Engineer: The target is Gamma-butyrobetaine hydroxylase-like N-terminal domain-containing protein, from Burkholderiaceae.

Target sequence: MTTPDRIELDHRAGTLSLVWADKAPQRISYATLRRECPCAQCRRLRIDGAKVPVVEGVFITHAEPMGYGVQLVFSDQHARGIFPWRYFDELALVDGPTRLLM

Starting nanobody, numbered sequentially along the chain: QVQLQESGGGLVQPGGSLRLSCAASGRTDGILDASWFRQAPGKEREFVATAIWSSGSTFYADSVQGRFTVSRDNAKNTVYLQMNSLKPEDTAVYYCAIIRRISPYRIEWYWGQGTQVTVSS

In silico complex, binder last:
Amino acid sequence: MTTPDRIELDHRAGTLSLVWADKAPQRISYATLRRECPCAQCRRLRIDGAKVPVVEGVFITHAEPMGYGVQLVFSDQHARGIFPWRYFDELALVDGPTRLLM
Amino acid sequence: QVQLQESGGGLVQPGGSLRLSCAASGRTDGILDASWFRQAPGKEREFVATAIWSSGSTFYADSVQGRFTVSRDNAKNTVYLQMNSLKPEDTAVYYCAIIRRISPYRIEWYWGQGTQVTVSS
């Protein structure tokens, strides 16, 4: 099972949280979500080694679930990304405890 | 609280049709979309179809595109799944899910109990 039970936006913390039925809750910064947007344009930038532009203070203005994932609309008007539920597993690896590697 | 009641499952021959219904009652304000998922024995639950409440837009899994149609009746708070050209691989328990916006900052999922669809070869 890959869908959440709940999504929460916390504009003060700048995070989106997902409560999953069968795994640990997940909390991801808006900046990480914007940087890791899976749309074709953003993927192209990352593959080419270019920097995905992330405005300081970016937040999610709208979350639209669509069965297989969620469309996230950002405050910089970027709305192209639909995040499949399984993609959040990949985001946990990026946004998780990687401090030991730094 | 939202209560979801699925109905319309059953046994059907390959090539046949079934129409599933999911009626929502209780707290039905703030519905964002309604979706169908299915789970075959020994497999993970998978997405089938979704209807966006505000726009009426629909989305389908590749495996059912062109054969299944999701629709809604807002007056009855009911969503339907018309399943045509059924195949043995469509055999599963079908679940209705409704997604509600609780507040500007919170979205929640609600699930039915499921209805069995069996396509015998």
């Amino acid at each position: 099972m890959t869908t959440p039970d709940r999504i929460e936006l916390d504009h003060r913390a700048g995070t989106l949280s997902l409560v999953w039925a069968d795994k640990a809750p997940q909390r991801i910064s808006y900046a990480t979500l914007r940087r890791e947007c899976p749309c074709a344009q953003c993927r192209r930038l990352r593959i080419d080694g270019a920097k995905v532009p992330v405005v300081e203070g970016v937040f999610i203005t709208h979350a639209e679930p669509m069965g297989y994932g969620v469309q996230l609309v950002f405050s910089d008007q970027h709305a192209r990304g639909i995040f499949p539920w399984r993609y959040f597993d990949e985001l946990a690896l990026v946004d998780g405890p990687t401090r030991l590697l730094m | 609280q939202v209560q979801l009641q699925e109905s319309g499952g059953g046994l059907v021959q390959p090539g046949g049709s079934l129409r599933l219904s999911c009626a929502a009652s209780g707290r039905t304000d703030g519905i964002l979309d309604a979706s169908w998922f299915r789970q075959a024995p020994g497999k993970e639950r998978e997405f089938v179809a979704t209807a966006i409440w505000s726009s009426g837009s629909t989305f389908y899994a590749d495996s059912v595109q062109g054969r299944f149609t999701v629709s809604r009746d807002n007056a009855k708070n009911t969503v339907y799944l018309q399943m045509n050209s059924l195949k043995p691989e469509d055999t599963a328990v079908y679940y209705c899910a409704i997604i509600r916006r609780i507040s500007p900052y919170r979205i929640e999922w609600y699930w039915g109990q499921g209805t069995q669809v069996t396509v015998s070869s």

Analyst: All structures and outcomes here are computed, and no effect on binding has been tested by experiment.

Engineer: What happens with tryptophan in place of Thr50, in the binder's CDR2?

Analyst: The calculation disfavors it against the starting design. Tryptophan lies against the target's Met66 and Gly67, as threonine does, but the binder's Ile52 loses Met66 and its Phe59 loses target Tyr68. The large ring probably crowds its neighbors off this loop.

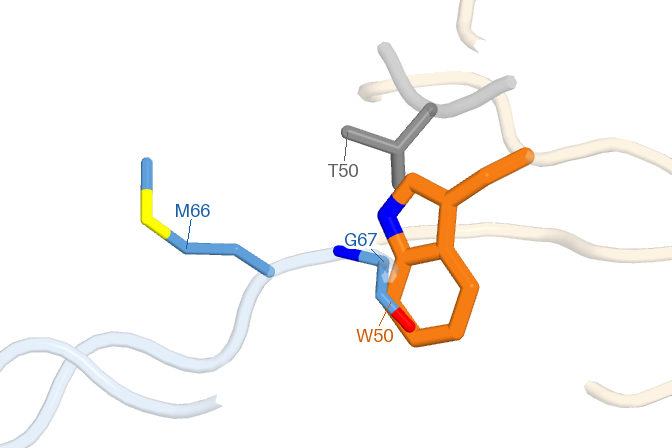
Tryptophan in place of Thr50 beside Met66 and Gly67, with the old side chain gray, the new one orange and target residues blue. Dashes in these pictures mark polar contacts in a single prediction; a bond that most other predictions lack is treated as absent in the text.

Engineer: And asparagine in place of both Arg101 and Pro104, in CDR3?

Analyst: That is a predicted loss, so the starting design remains the running best. Arg101 hydrogen-bonds to the backbone of target Ala63, while the shorter asparagine finds no steady partner. Either residue at 104 only grazes target Leu9. The binder's Arg106 also loses its salt bridge to target Glu8. Removing proline may loosen the loop, but the edits' effects cannot be separated.

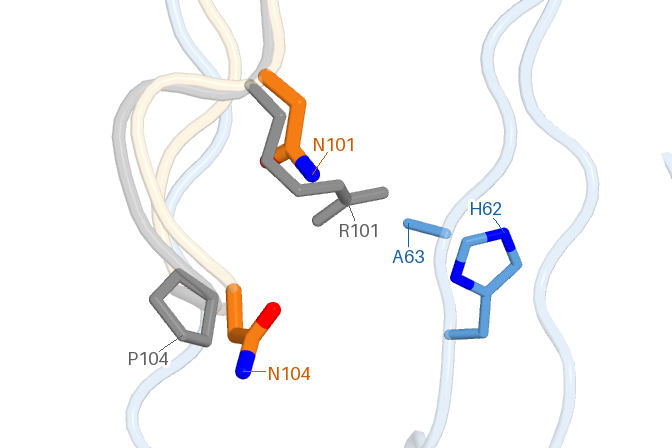
Asparagine in place of Arg101 and Pro104, with target His62 and Ala63.

Engineer: How about isoleucine in place of Arg106 and phenylalanine in place of Trp109, both in CDR3?

Analyst: This mutant is superior by the score and becomes the running best. Arg106 pairs with target Glu8 but also sits near the like-charged target Arg6. Isoleucine rests against both without a charge, and the binder's Glu108 gains a salt bridge to Arg6. Relief of repulsion may contribute.

Phe109 keeps the backbone hydrogen bond to target Asp5 and the packing on Pro4, Asp5, Ile7 and Trp85, while giving up Arg6 and Pro65. The binder's Phe37 and Glu44 also reach target Met1. The credit belongs to the edits jointly.

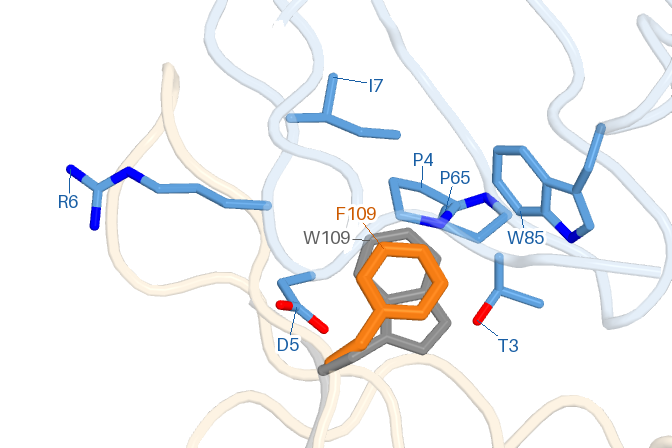
Phenylalanine in place of Trp109, among target residues including Pro4, Asp5, Ile7 and Trp85.

Engineer: Suppose we put tryptophan in place of Phe59 in CDR2 and aspartate in place of Ile106.

Analyst: The predicted loss is large, and the mutant has no reliable modeled pose. In the running best, Phe59 touches target Met66 and Tyr68, and Ile106 lies over Arg6 and Glu8. Aspartate might be repelled by Glu8, or tryptophan might be too bulky, but both ideas are conjecture without a trustworthy structure.

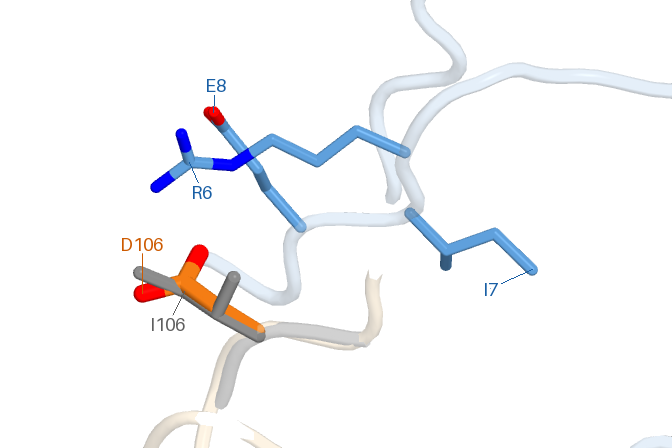
Aspartate in place of Ile106, with target Arg6, Ile7 and Glu8.

Engineer: What does lysine in place of Arg101 do?

Analyst: It is predicted to be neutral, and arginine stays. Lysine keeps the charge but drops the hydrogen bond to target Ala63. The binder's Asp33 also loses its bond to the target's Met66 backbone, and Phe59 leaves Tyr68. The Ala63 bond thus seems dispensable, and its absence alone is unlikely to explain the double asparagine result.

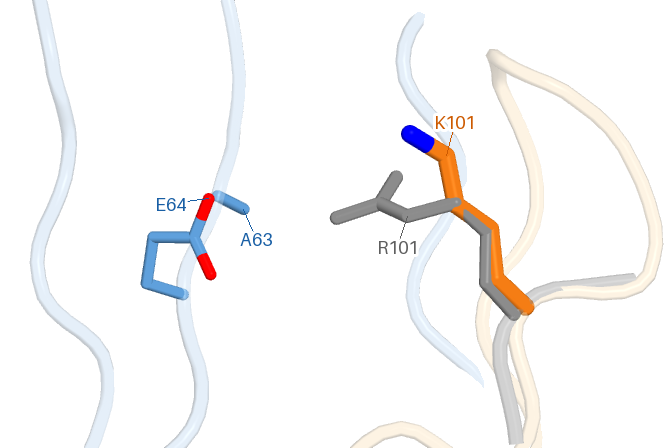
Lysine in place of Arg101, near target Ala63 and Glu64.

Engineer: And valine in place of Ile107, in CDR3?

Analyst: The edit is predicted to be deleterious, so isoleucine is retained. Both residues make a backbone hydrogen bond with target Ile7. Isoleucine packs against target Ala63 and Pro65, whereas valine touches Ile7 and Pro65 and no longer reaches Ala63. Being one carbon shorter, it probably fills this nonpolar space less well.

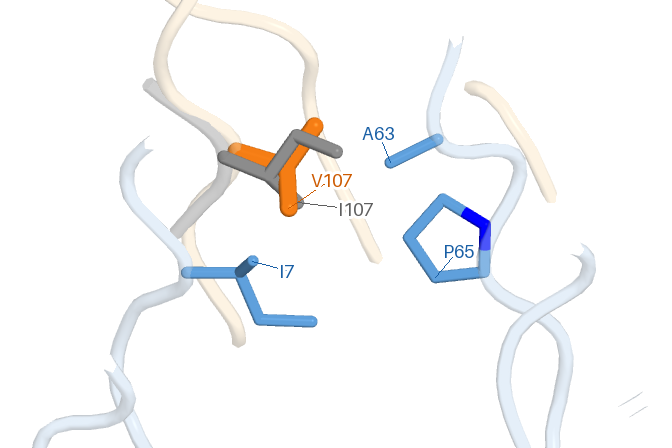
Valine in place of Ile107, with target Ile7, Ala63 and Pro65.

Engineer: What about serine in place of Asp33 in CDR1, with leucine in place of Ile52 in CDR2?

Analyst: The calculation favors the pair, and both edits enter the running best. Asp33 hydrogen-bonds to the backbone of target Met66, while serine bonds to that of Pro65. Leucine keeps isoleucine's contact with Met66, and the binder's Phe37 lets go of target Met1. An uncharged residue may sit more comfortably against this loop, or leucine's branching may fit better, but neither edit is isolated.

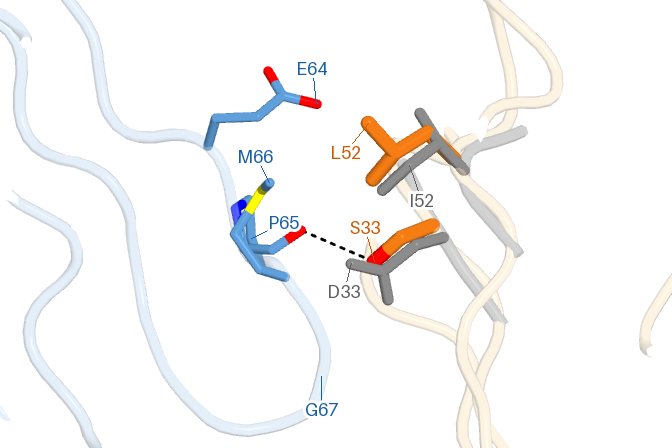
Serine in place of Asp33 and leucine in place of Ile52, along target Glu64 to Gly67.

Engineer: How does isoleucine in place of Ser33 compare?

Analyst: There is essentially no predicted change, so serine stays. Isoleucine trades the hydrogen bond for packing on target Pro65 and Met66. Meanwhile the binder's Thr50, Leu52 and Ile107 lose touch with target Gly67, Met66 and Pro65, respectively. The gains and losses may cancel, and a hydrogen bond here appears optional.

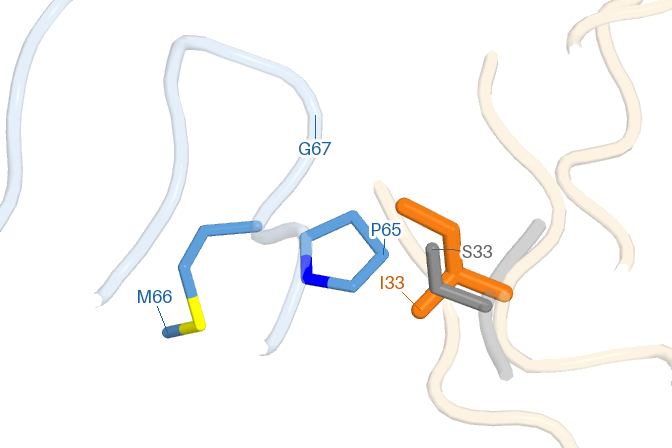
Isoleucine in place of Ser33, beside target Pro65, Met66 and Gly67.

Engineer: And phenylalanine in place of Leu52?

Analyst: This mutant is inferior by the score, and leucine is kept. The ring still meets target Met66, but the binder's Thr50 comes away from Met66 and Gly67. Elsewhere, binder Phe37 replaces Phe47 against target Met1, and Phe109 gains Pro65. As at position 50, extra bulk seems to disturb a neighbor's fit.

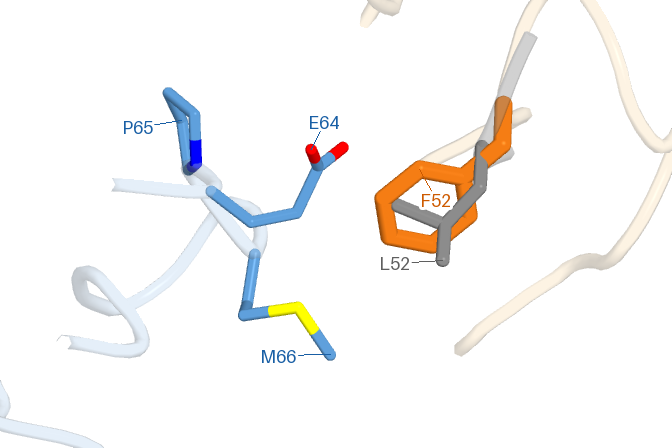
Phenylalanine in place of Leu52, near target Glu64, Pro65 and Met66.

Engineer: What comes of glutamine in place of Tyr105 and isoleucine in place of Phe109, in CDR3?

Analyst: The calculation strongly disfavors them, and neither is kept. The backbone hydrogen bonds to target Leu9 and Asp5 survive. However, Gln105 touches Leu9 without tyrosine's contact to His11, and Ile109 keeps Pro4 and Asp5 but misses Ile7 and Trp85. The binder's Phe47 also loses target Met1. Backbone pairing alone appears insufficient, though either edit could account for most of the loss.

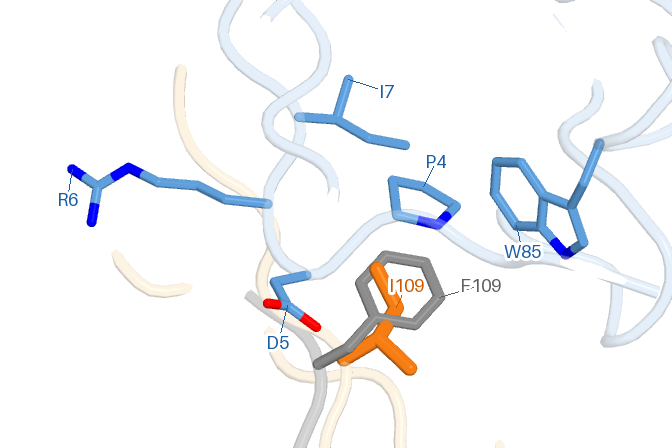
Isoleucine in place of Phe109, with target Pro4, Asp5, Ile7 and Trp85.

Engineer: Take phenylalanine in place of Leu32 in CDR1, plus serine in place of Pro104.

Analyst: Together they are predicted to be strongly deleterious, leaving the running best unchanged. Phe32 adds target Glu64 to leucine's contact with Pro65, and Ser104, like proline, hardly meets target Leu9. The binder's Thr50 loses Met66 and Gly67, Phe47 loses Met1, and Phe37 picks up Gly67. The ring may shift the binder along the target loop. Alternatively, proline may hold CDR3 in shape, since both mutants lacking it fare worse.

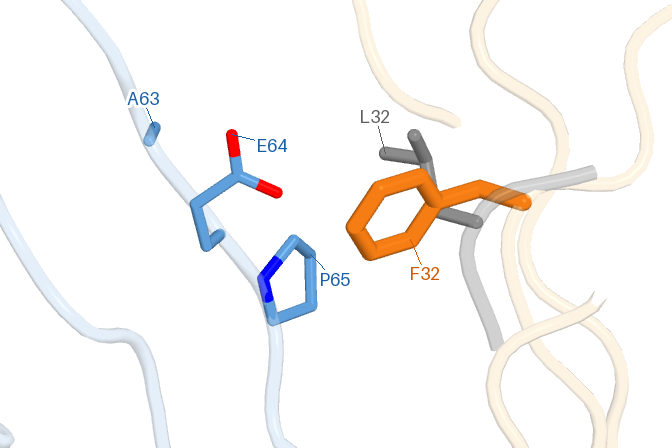
Phenylalanine in place of Leu32, by target Ala63, Glu64 and Pro65.

Engineer: What about alanine in place of Ile99, in CDR3?

Analyst: That gives a predicted gain, and alanine joins the running best. It still touches target Pro65. The binder's Phe109 now reaches Pro65 and Thr3 as well, and framework Trp111 hydrogen-bonds to target Thr3. In exchange, binder Glu44 and Phe47 release Met1, and Thr50 releases Gly67. The smaller side chain plausibly leaves room for Phe109 to settle against the target.

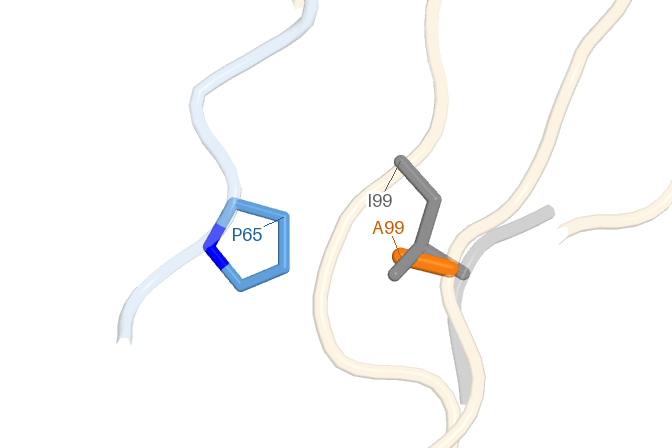
Alanine in place of Ile99, next to target Pro65.

Engineer: And tryptophan in place of Leu52, together with lysine in place of Phe109?

Analyst: The mutant is far inferior by the score and is set aside. Trp52 keeps the contact with target Met66, and binder Phe59 regains Tyr68. Lys109 retains only the backbone bond to target Asp5, and the binder's Trp111 detaches from Thr3. A charge in the largely nonpolar site by Ile7 and Trp85 could be costly, but so could bulk at 52, given the phenylalanine result there.

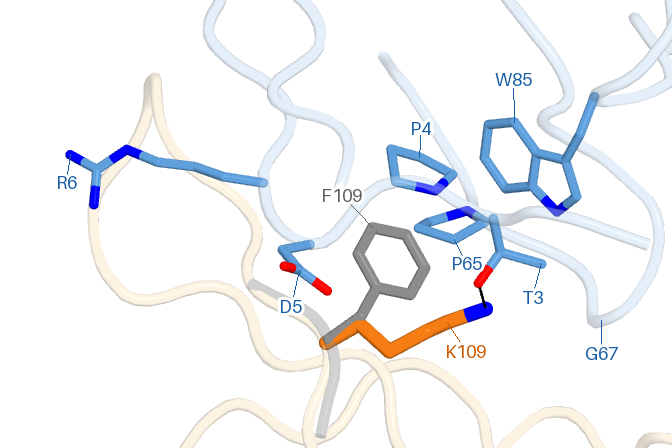
Lysine in place of Phe109, among target residues including Thr3, Asp5, Pro65 and Trp85.

Engineer: How do proline in place of Phe59 and aspartate in place of Glu108, in CDR3, fare?

Analyst: They are predicted to be neutral and are not carried forward. Phe59 rests on target Met66, whereas proline only skims Met66 and Tyr68. Asp108 preserves the salt bridge to target Arg6 without glutamate's packing, and binder Ser54 gains a hydrogen bond to target Glu64. This suggests that charge matters more than length at 108, and that the ring at 59 is expendable.

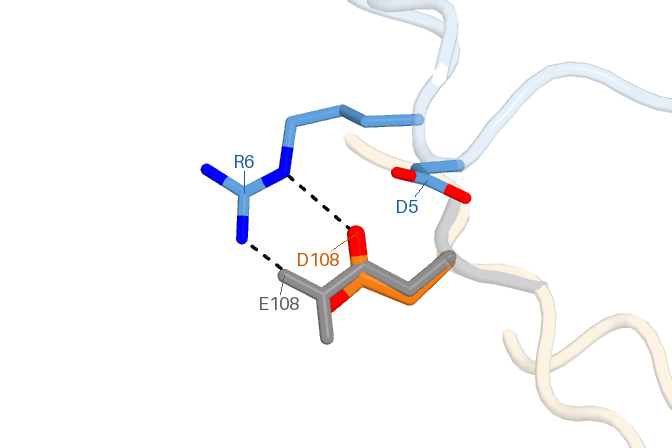
Aspartate in place of Glu108, near target Asp5 and Arg6.

Engineer: What about leucine in place of Phe59 and phenylalanine in place of Tyr105?

Analyst: The calculation rates this level with the running best, which stands. Leucine maintains the contact with target Met66. Phe105 keeps tyrosine's backbone bond to target Leu9 and its packing on Leu9 and His11, so the hydroxyl seems unnecessary. Binder Ser54 gains a bond to target Glu64, while Phe37 loses Thr3.

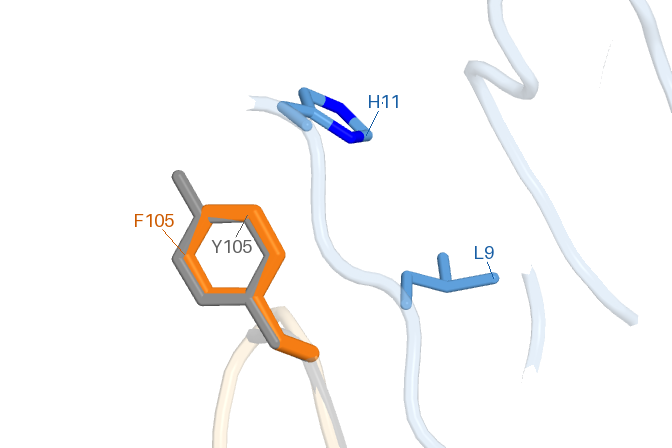
Phenylalanine in place of Tyr105, with target Leu9 and His11.

Engineer: And leucine in place of Phe109?

Analyst: It brings no clear predicted gain or loss, so phenylalanine stays. Leucine holds the backbone bond to target Asp5 but sheds the ring's packing on Thr3, Pro4, Asp5, Ile7, Pro65 and Trp85. Binder Trp111 loses its hydrogen bond to Thr3, while Glu44 and Phe47 recover target Met1. The contacts do not readily explain this tolerance. It cautions against blaming lost packing alone for the mutants carrying isoleucine or lysine here.

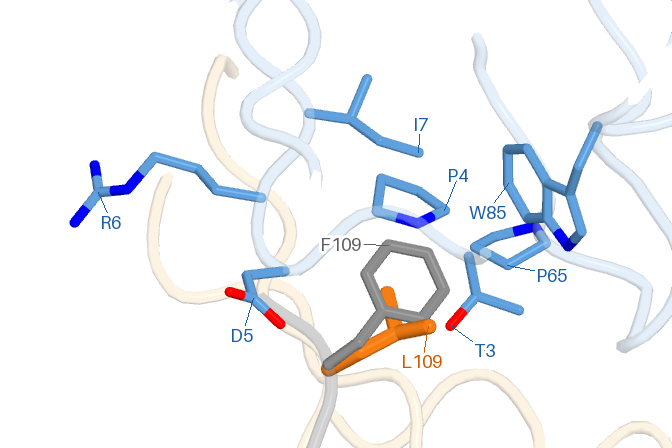
Leucine in place of Phe109, among target residues including Pro4, Asp5, Ile7 and Trp85.

Engineer: Which design is best overall?

Analyst: The one carrying Ser33, Leu52, Ala99, Ile106 and Phe109. It is far superior to the start by the score, and its predicted interface is confident.

Its sequence: QVQLQESGGGLVQPGGSLRLSCAASGRTDGILSASWFRQAPGKEREFVATALWSSGSTFYADSVQGRFTVSRDNAKNTVYLQMNSLKPEDTAVYYCAIARRISPYIIEFYWGQGTQVTVSS

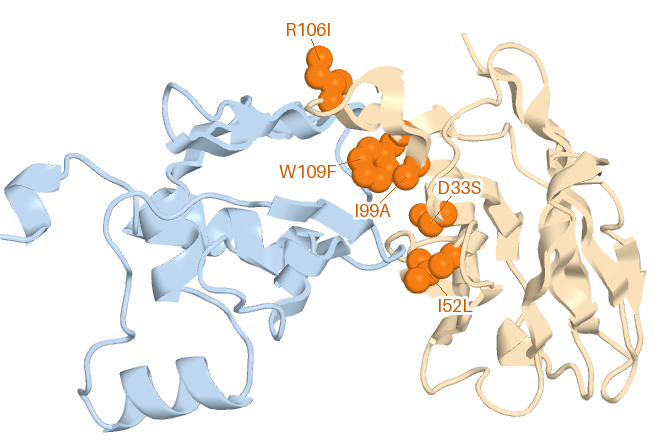
The whole final complex, with the target pale blue, the binder pale orange and side chains that differ from the start as orange spheres.

Engineer: What does this target want from a binder?

Analyst: The predictions favor a CDR3 that runs along the target's N-terminal strand, with binder positions 105, 107 and 109 making backbone bonds to Leu9, Ile7 and Asp5. The preferred side chains are an aromatic at 105, isoleucine over valine at 107, and phenylalanine or leucine at 109. Facing target Arg6 and Glu8, the best design has uncharged isoleucine at 106 and an acid at 108.

Around the target's Pro65 to Gly67 loop, the calculation prefers modest sizes: threonine at binder position 50, leucine at 52, alanine at 99, and serine or isoleucine at 33. Position 59 accepts smaller residues, and 101 accepts lysine.

It argues against tryptophan at 50 and large rings at 52. On the weaker evidence of paired edits, it also discourages phenylalanine at 32, tryptophan at 59, asparagine at 101, replacing Pro104, glutamine at 105, aspartate at 106, and isoleucine or lysine at 109.